# A minibinder against the molybdopterin synthase sulfur carrier subunit

The surface covered by this binder was a hydrophobic patch of β-strand, edged by polar loops and running out into a glycine-tipped C-terminal tail. It belongs to the molybdopterin synthase sulfur carrier subunit of a Phycisphaerae bacterium. All structures and binding outcomes here were computed, and none was measured in an assay.

The target sequence: MAEDKLSCKVLFFAAAAEAVGEREQTITVGIGSTVADVFDHFASMHTALTSLQQTCAFAIDEKLVHIDTEVTDGCTMAVLPPVSGG

The starting binder, a helical protein of 94 residues: SFDFEEAFERARDEILERVLESDAFRERFPDLDEEELERLARRALEKLYEVMSRYRDEFKSERMLSIIMVAGFLQAANGDDPEEAVEEYLEELR

Predicted complex (target, then binder):
Amino acid sequence: MAEDKLSCKVLFFAAAAEAVGEREQTITVGIGSTVADVFDHFASMHTALTSLQQTCAFAIDEKLVHIDTEVTDGCTMAVLPPVSGG
Amino acid sequence: SFDFEEAFERARDEILERVLESDAFRERFPDLDEEELERLARRALEKLYEVMSRYRDEFKSERMLSIIMVAGFLQAANGDDPEEAVEEYLEELR
Repeated sequence: MAEDKLSCKVLFFAAAAEAVGEREQTITVGIGSTVADVFDHFASMHTALTSLQQTCAFAIDEKLVHIDTEVTDGCTMAVLPPVSGG
Repeated sequence: SFDFEEAFERARDEILERVLESDAFRERFPDLDEEELERLARRALEKLYEVMSRYRDEFKSERMLSIIMVAGFLQAANGDDPEEAVEEYLEELR
């Protein structure tokens, strides 16, 4: 029997894509996991992401969310860092 | 067919709803009451409209527009010019 887990696709943009080295990854997390939990997982593997968390915007299925929002099975989460002007 | 104005209005309304319902967004602007926060968000979205409408012909889908709105909203709400973010995300989403 499958554990209580969710599948989430994560899209990395701009500096986040540079930090991870990929633009897209899929993750399996426990039910009740939040945007913050998903982000922290990738930050544990890619330390350059750690400094971005407080400045990124986040979306689930193209809608603005905050870091305490729970992810849902089959959702797409976007990590959207700010882009500095010249 | 894609309609920039309709898509912008839907994304704008969704962002406003999220901002006004979320304690986390109030925590980002702790000196503002609810009315001030709504005015800030509306001003940010007006700035985004001004910028994004200059690139109207480059938006090809509601998905593209919605992502760029989210990406630019927080920068605009913080008082930064969102134009370079709009340009960068348009290029990434082509």

Binder helices 1 and 2 met the target's loop from K63 to H66. Helix 4 ran from the target's E62 across L80 to P82, and helix 5 covered F13 and the tail around V83.

## The tail and the H66 edge

Predicted binding of the A71S/E84Q/A85P/L93Y variant fell far below that of the start. In the starting binder, A71 had rested on the target's L80, E84 had hydrogen-bonded to the G85 backbone, A85 had touched V83, and L93 had lain against F13. The variant could not be placed reliably on the target. Proline inside helix 5 and a hydroxyl against a leucine were both plausible liabilities, but the edits could not be separated.

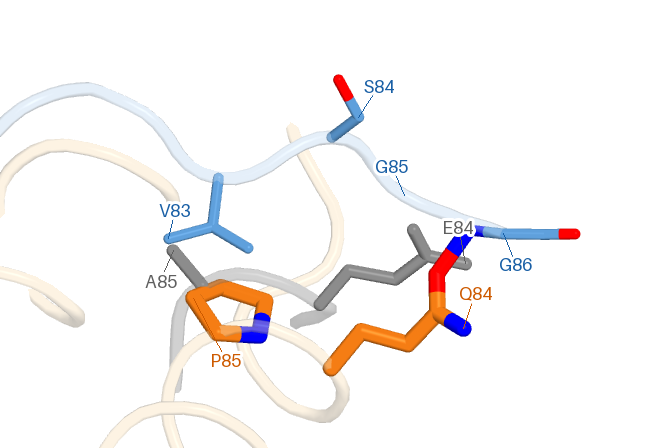
Binder edits E84Q/A85P beside target V83, S84, G85 and G86, with old side chains gray, new ones orange and target residues blue. Each close-up shows one of several predicted models, with close polar atoms joined by dashes; the description keeps to bonds found in a majority of the models.

R28→M, in helix 2, came out in the prediction as far tighter than the start. The arginine had only grazed the target's Q54 and C56, whereas methionine settled against H66. An uncharged, flexible side chain presumably suited that ring better, although the binder's E84 lost its hydrogen bond to G85. This became the working design.

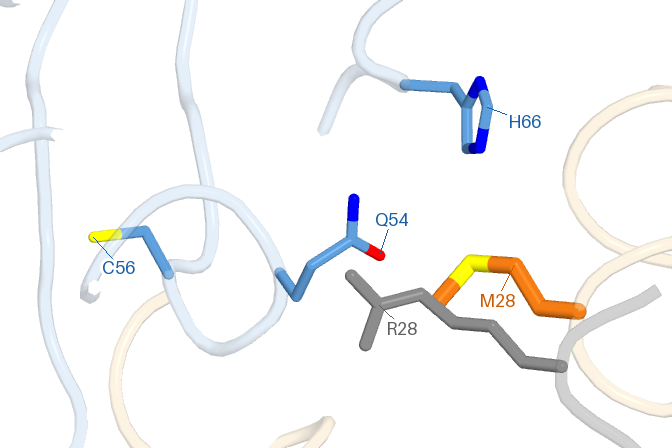
Binder edit R28→M with target Q54, C56 and H66.

## The hydrophobic patch and its borders

V70I/E92D left the binder about equally good in prediction. In helix 4, isoleucine kept valine's contacts with the target's L64 and L80 and also reached A59 and K63. In helix 5, aspartate kept the bond to the A14 backbone and the salt bridge to R23, adding a backbone hydrogen bond with R23 but letting go of F13. Gains and losses may have cancelled, and neither edit was kept at this point.

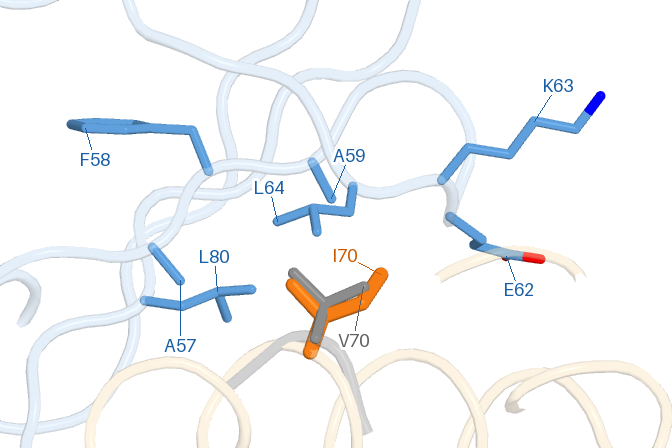
Binder edit V70→I among target A59, K63, L64 and L80.

With A85→V, modelled binding was compromised. Valine touched the target's V83 as alanine had, but the binder's Q75 lost both P82 and its hydrogen bond to the V83 backbone, and E84 left G85. In this setting the extra bulk seemed to shift the tail without gaining a new partner.

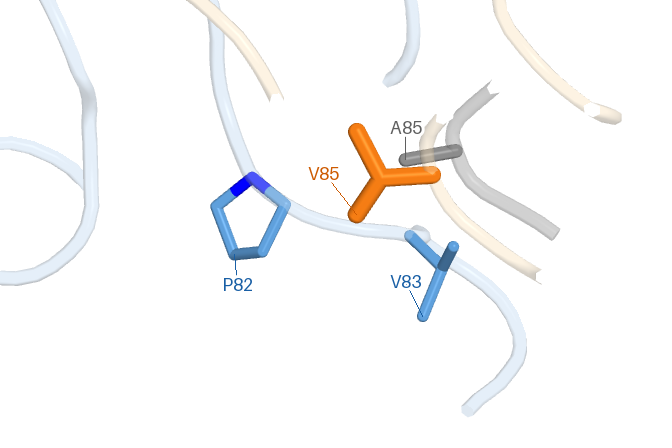
Binder edit A85→V beside target P82 and V83.

F25L/Y89V was expected to lower affinity sharply. The binder's F25 had covered target L64, V65 and H66, while Y89 had spanned F13, L80 and V83 and hydrogen-bonded to the P81 backbone. No dependable complex emerged. Smaller aliphatic residues probably could not fill the space of these rings, and valine has no hydroxyl, though either edit might have dominated.

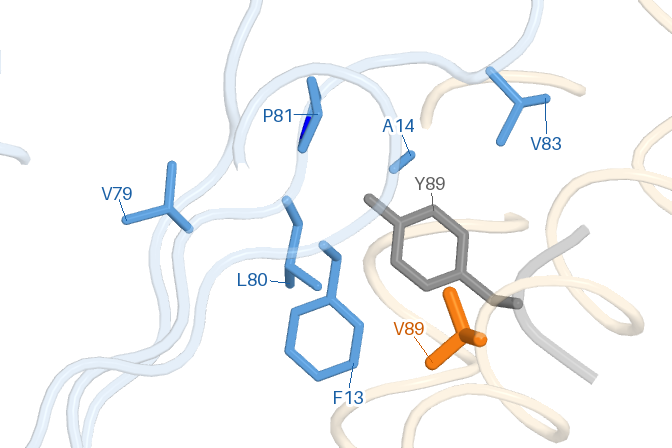
Binder edit Y89→V with target F13, L80, P81 and V83.

For E14D/R63H, the prediction was parity with the working design. In helix 1, aspartate formed a salt bridge with the target's K63, which glutamate had simply leaned on. In helix 4, histidine replaced arginine's salt bridge to target E62 with a hydrogen bond. This border apparently accepted more than one polar arrangement, and the working design stayed as it was.

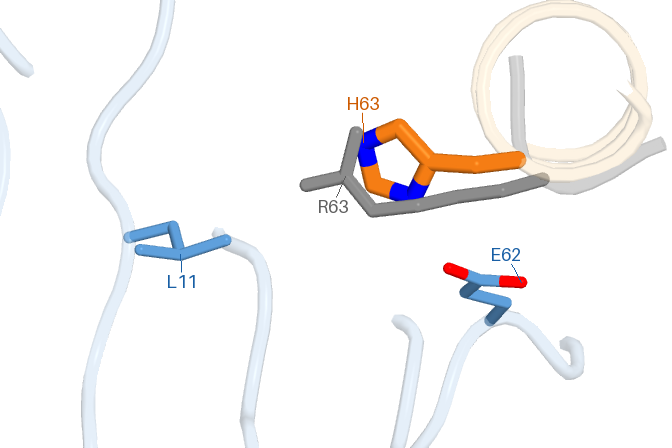
Binder edit R63→H near target L11 and E62.

E14L/A71S was predicted to bind far more loosely. It removed an acid beside the target's K63 and put a hydroxyl where alanine had met L80, and no credible binding mode was found. Both variants carrying A71→S had now fared badly, which cast suspicion on serine there, but it was never tried alone.

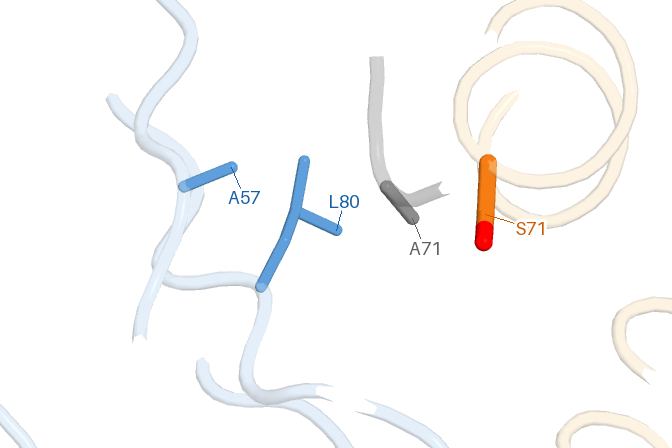
Binder edit A71→S near target A57 and L80.

V70I/E84D made a stronger binder in the model. Isoleucine again extended to the target's A59 and K63, while the binder's A71 slipped off L80. Where glutamate had only touched G85, the shorter aspartate lay along V83, S84 and G85 and hydrogen-bonded to the G85 backbone. Since V70→I had brought no gain alongside E92→D, the tail contact was a tempting explanation, though unproven. Both edits were carried forward.

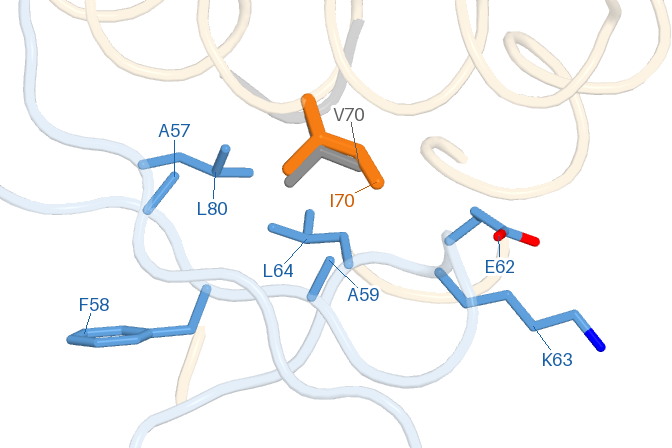
Binder edit V70→I with target A59, K63, L64 and L80.

## Exposed backbone and the F13 face

Introducing L74N/E88R/E92D/L93F was predicted to improve binding. In helix 4, leucine had only contacted the target's A57; asparagine kept that contact and hydrogen-bonded to the backbones of T55 and L80, and the binder's N78 also bonded to T55. In helix 5, R88 retained V83, reached A14 and formed a salt bridge with target E18, a partner the former glutamate would have repelled. D92 held F13, A14 and R23, adding a backbone hydrogen bond with R23, and F93 replaced leucine against F13. Better polar matching was a likely reason, with no single edit isolated, and all four entered the working design.

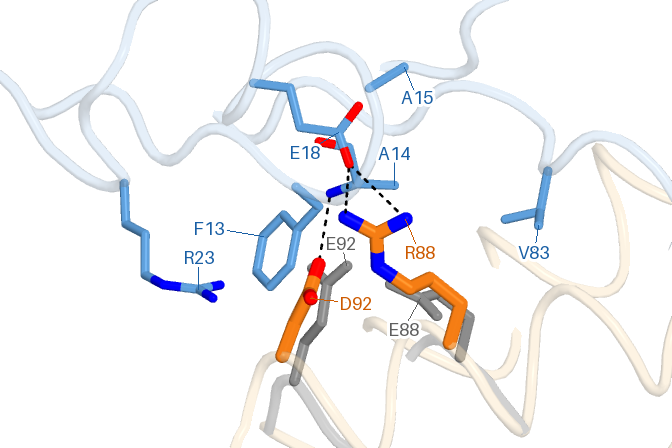
Binder edits E92D/E88R with target F13, A14, E18, R23 and V83.

I15T/I67L was predicted to reduce affinity. Binder position 15, in helix 1, had no lasting target contact with either residue. At 67, in helix 4, leucine kept the target's E62 but lost isoleucine's contact with F13. The binder's A24 also left H66, and N74 lost its bond to T55, so a small shift of the helices may have been responsible.

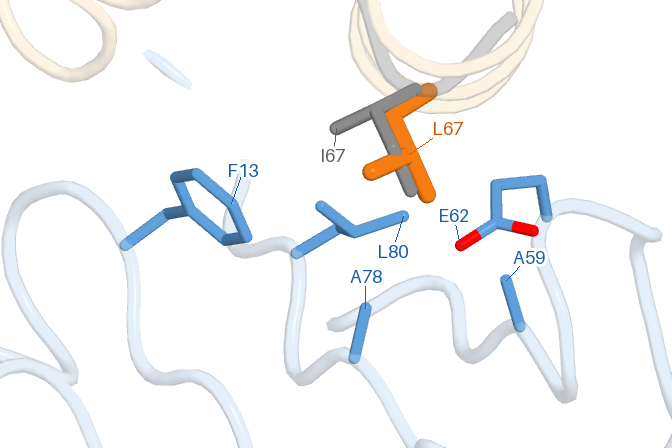
Binder edit I67→L near target F13, E62 and L80.

## The binder's loop and the interface rim

Modelled binding of the D81→N variant matched the working design. This binder loop position made no consistent contact with the target either way, so removing its charge presumably mattered little. It was not retained.

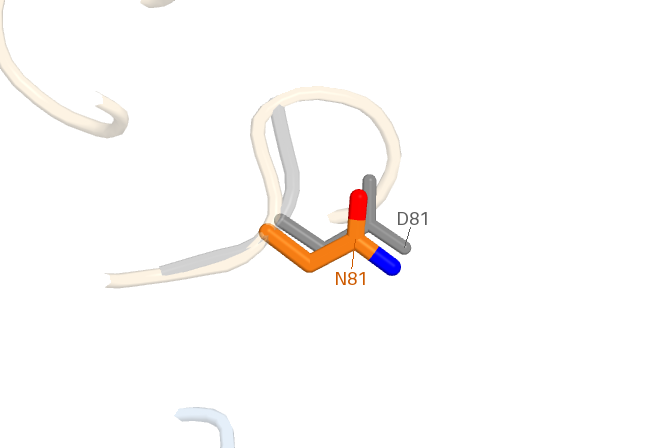
Binder edit D81→N, with no target residue close enough to draw.

A85→V, in the current background, was predicted to be indistinguishable from the working design. Alanine now barely reached the target's V83, and valine engaged both P82 and V83. Against that, the binder's N74 and N78 lost hydrogen bonds to L80 and T55 respectively, and Q75 no longer leaned on V83. As before, valine seemed to disturb its neighbours, but here new packing may have compensated. Alanine stayed.

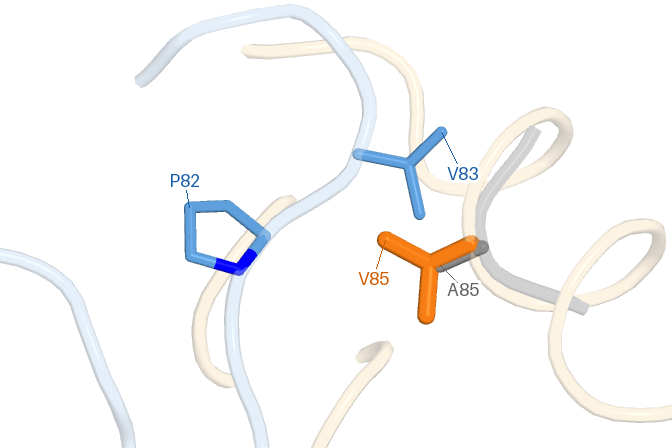
Binder edit A85→V with target P82 and V83.

R63→K gave an equally good binder by prediction. Lysine stayed against the target's E62 without forming arginine's salt bridge, suggesting that this ion pair contributed little. Arginine was kept.

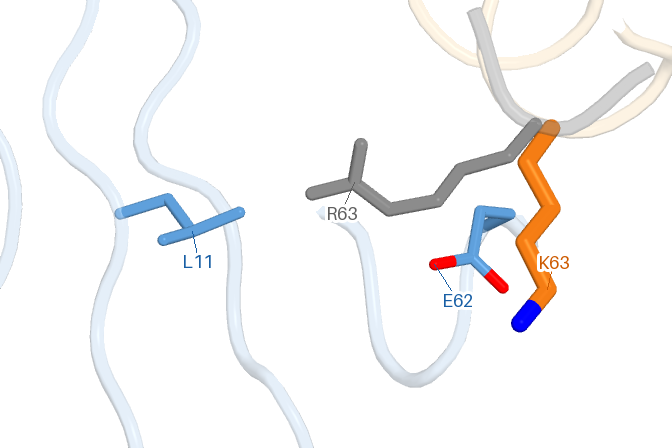
Binder edit R63→K near target L11 and E62.

## Around the target's T55

With Y55H/N74L/N78Q/R88D, predicted binding suffered badly. Binder position 55, in helix 3, stayed clear of the target. L74 still touched A57 but could not hydrogen-bond to the T55 and L80 backbones, and Q78 lost asparagine's hold on T55 and P82. D88 kept V83 but gave up A14 and the salt bridge to E18. The combined loss of these polar contacts was the likeliest cause.

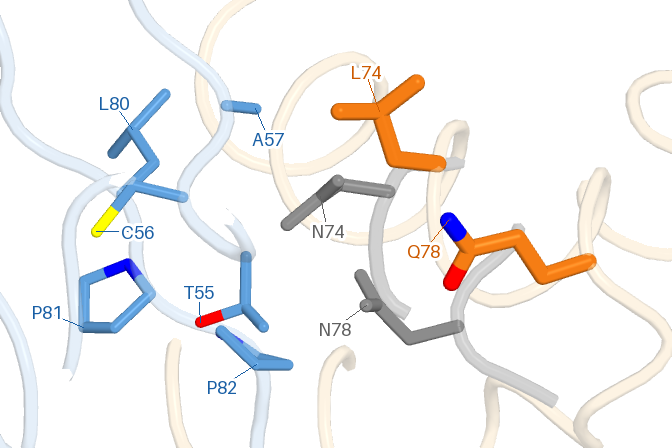
Binder edits N74L/N78Q with target T55, A57, L80 and P82.

R63N/I67F/N74W/F93Y was expected to weaken affinity greatly. The original residues had engaged the target's E62 (from 63 and 67), F13 (from 67 and 93), and T55, A57 and L80 (from 74). The variant had no trustworthy placement, so crowding by the new rings at 67 and 74 remained a conjecture.

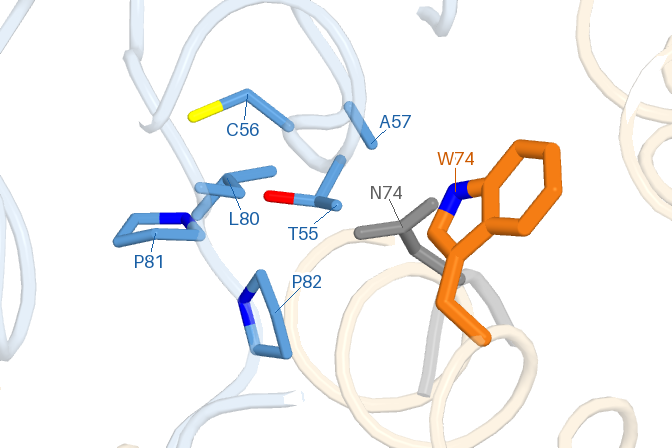
Binder edit N74→W with target T55, A57 and L80.

For R63D/N78R/D80Y/D84Q, computed binding was level with the working design. D63 put a like charge beside the target's E62. R78 kept the T55 backbone bond and added one to Q54, but left P82, while the binder's N74 lost its bond to L80. Loop residue Y80 brushed S84 instead of P82 and V83, and Q84 hydrogen-bonded to G85, which aspartate had by then only skimmed. These changes may have offset one another, and none was adopted.

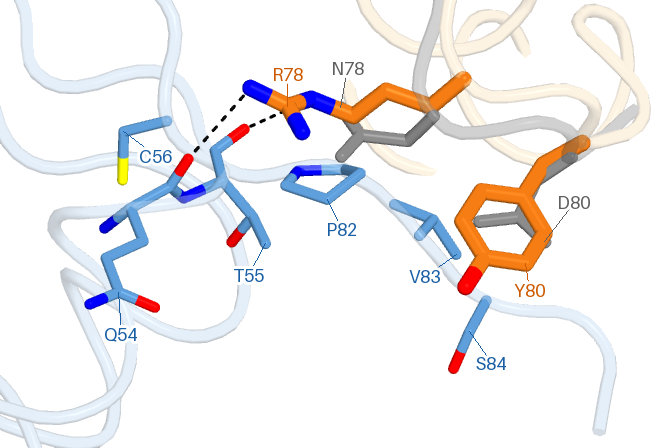
Binder edits N78R/D80Y with target Q54, T55, P82 and S84.

## What this target wants

The best design carried R28M/V70I/L74N/E84D/E88R/E92D/L93F. Its interface was modelled with confidence, and it was predicted to bind far better than the start.

Its sequence: SFDFEEAFERARDEILERVLESDAFREMFPDLDEEELERLARRALEKLYEVMSRYRDEFKSERMLSIIMIAGFNQAANGDDPEDAVERYLEDFR

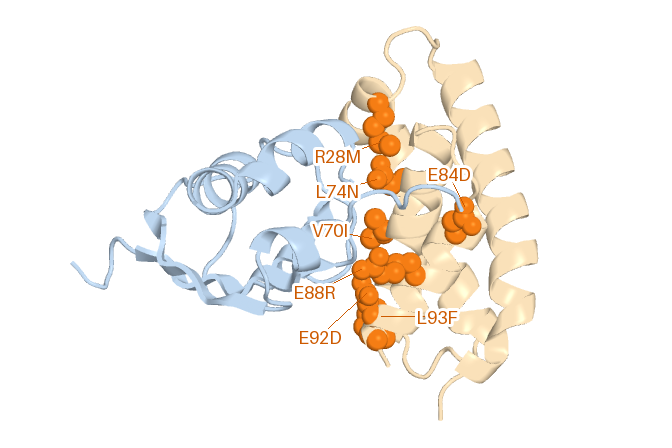
The final complex, with the target pale blue, the binder pale orange and side chains that differ from the start as orange spheres.

The predictions favored a hydrophobic centre, with binder I67, I70, Y89 and F93 covering the target's F13, L64 and L80. Around it they favored side chains able to bond to exposed backbone: N74 and N78 at T55 and L80, Q75 at V83, and Y89 at P81. Charges suited the helix 5 side, with binder R88 facing target E18 and D92 facing R23. Methionine at binder position 28 gave the only gain traced to one edit, although its H66 contact was not among those of the final interface. Binder positions 63 and 81 appeared tolerant, and 78 accepted arginine in one combination.

The predictions argued against shrinking the binder's F25 and Y89 together, and against stripping the polar contacts from 74, 78 and 88. Serine at 71, proline at 85 and large rings at 67 and 74 were also suspect, though each appeared only alongside other edits. Valine at 85 was neutral at best, so they favored keeping alanine beside the target's tail.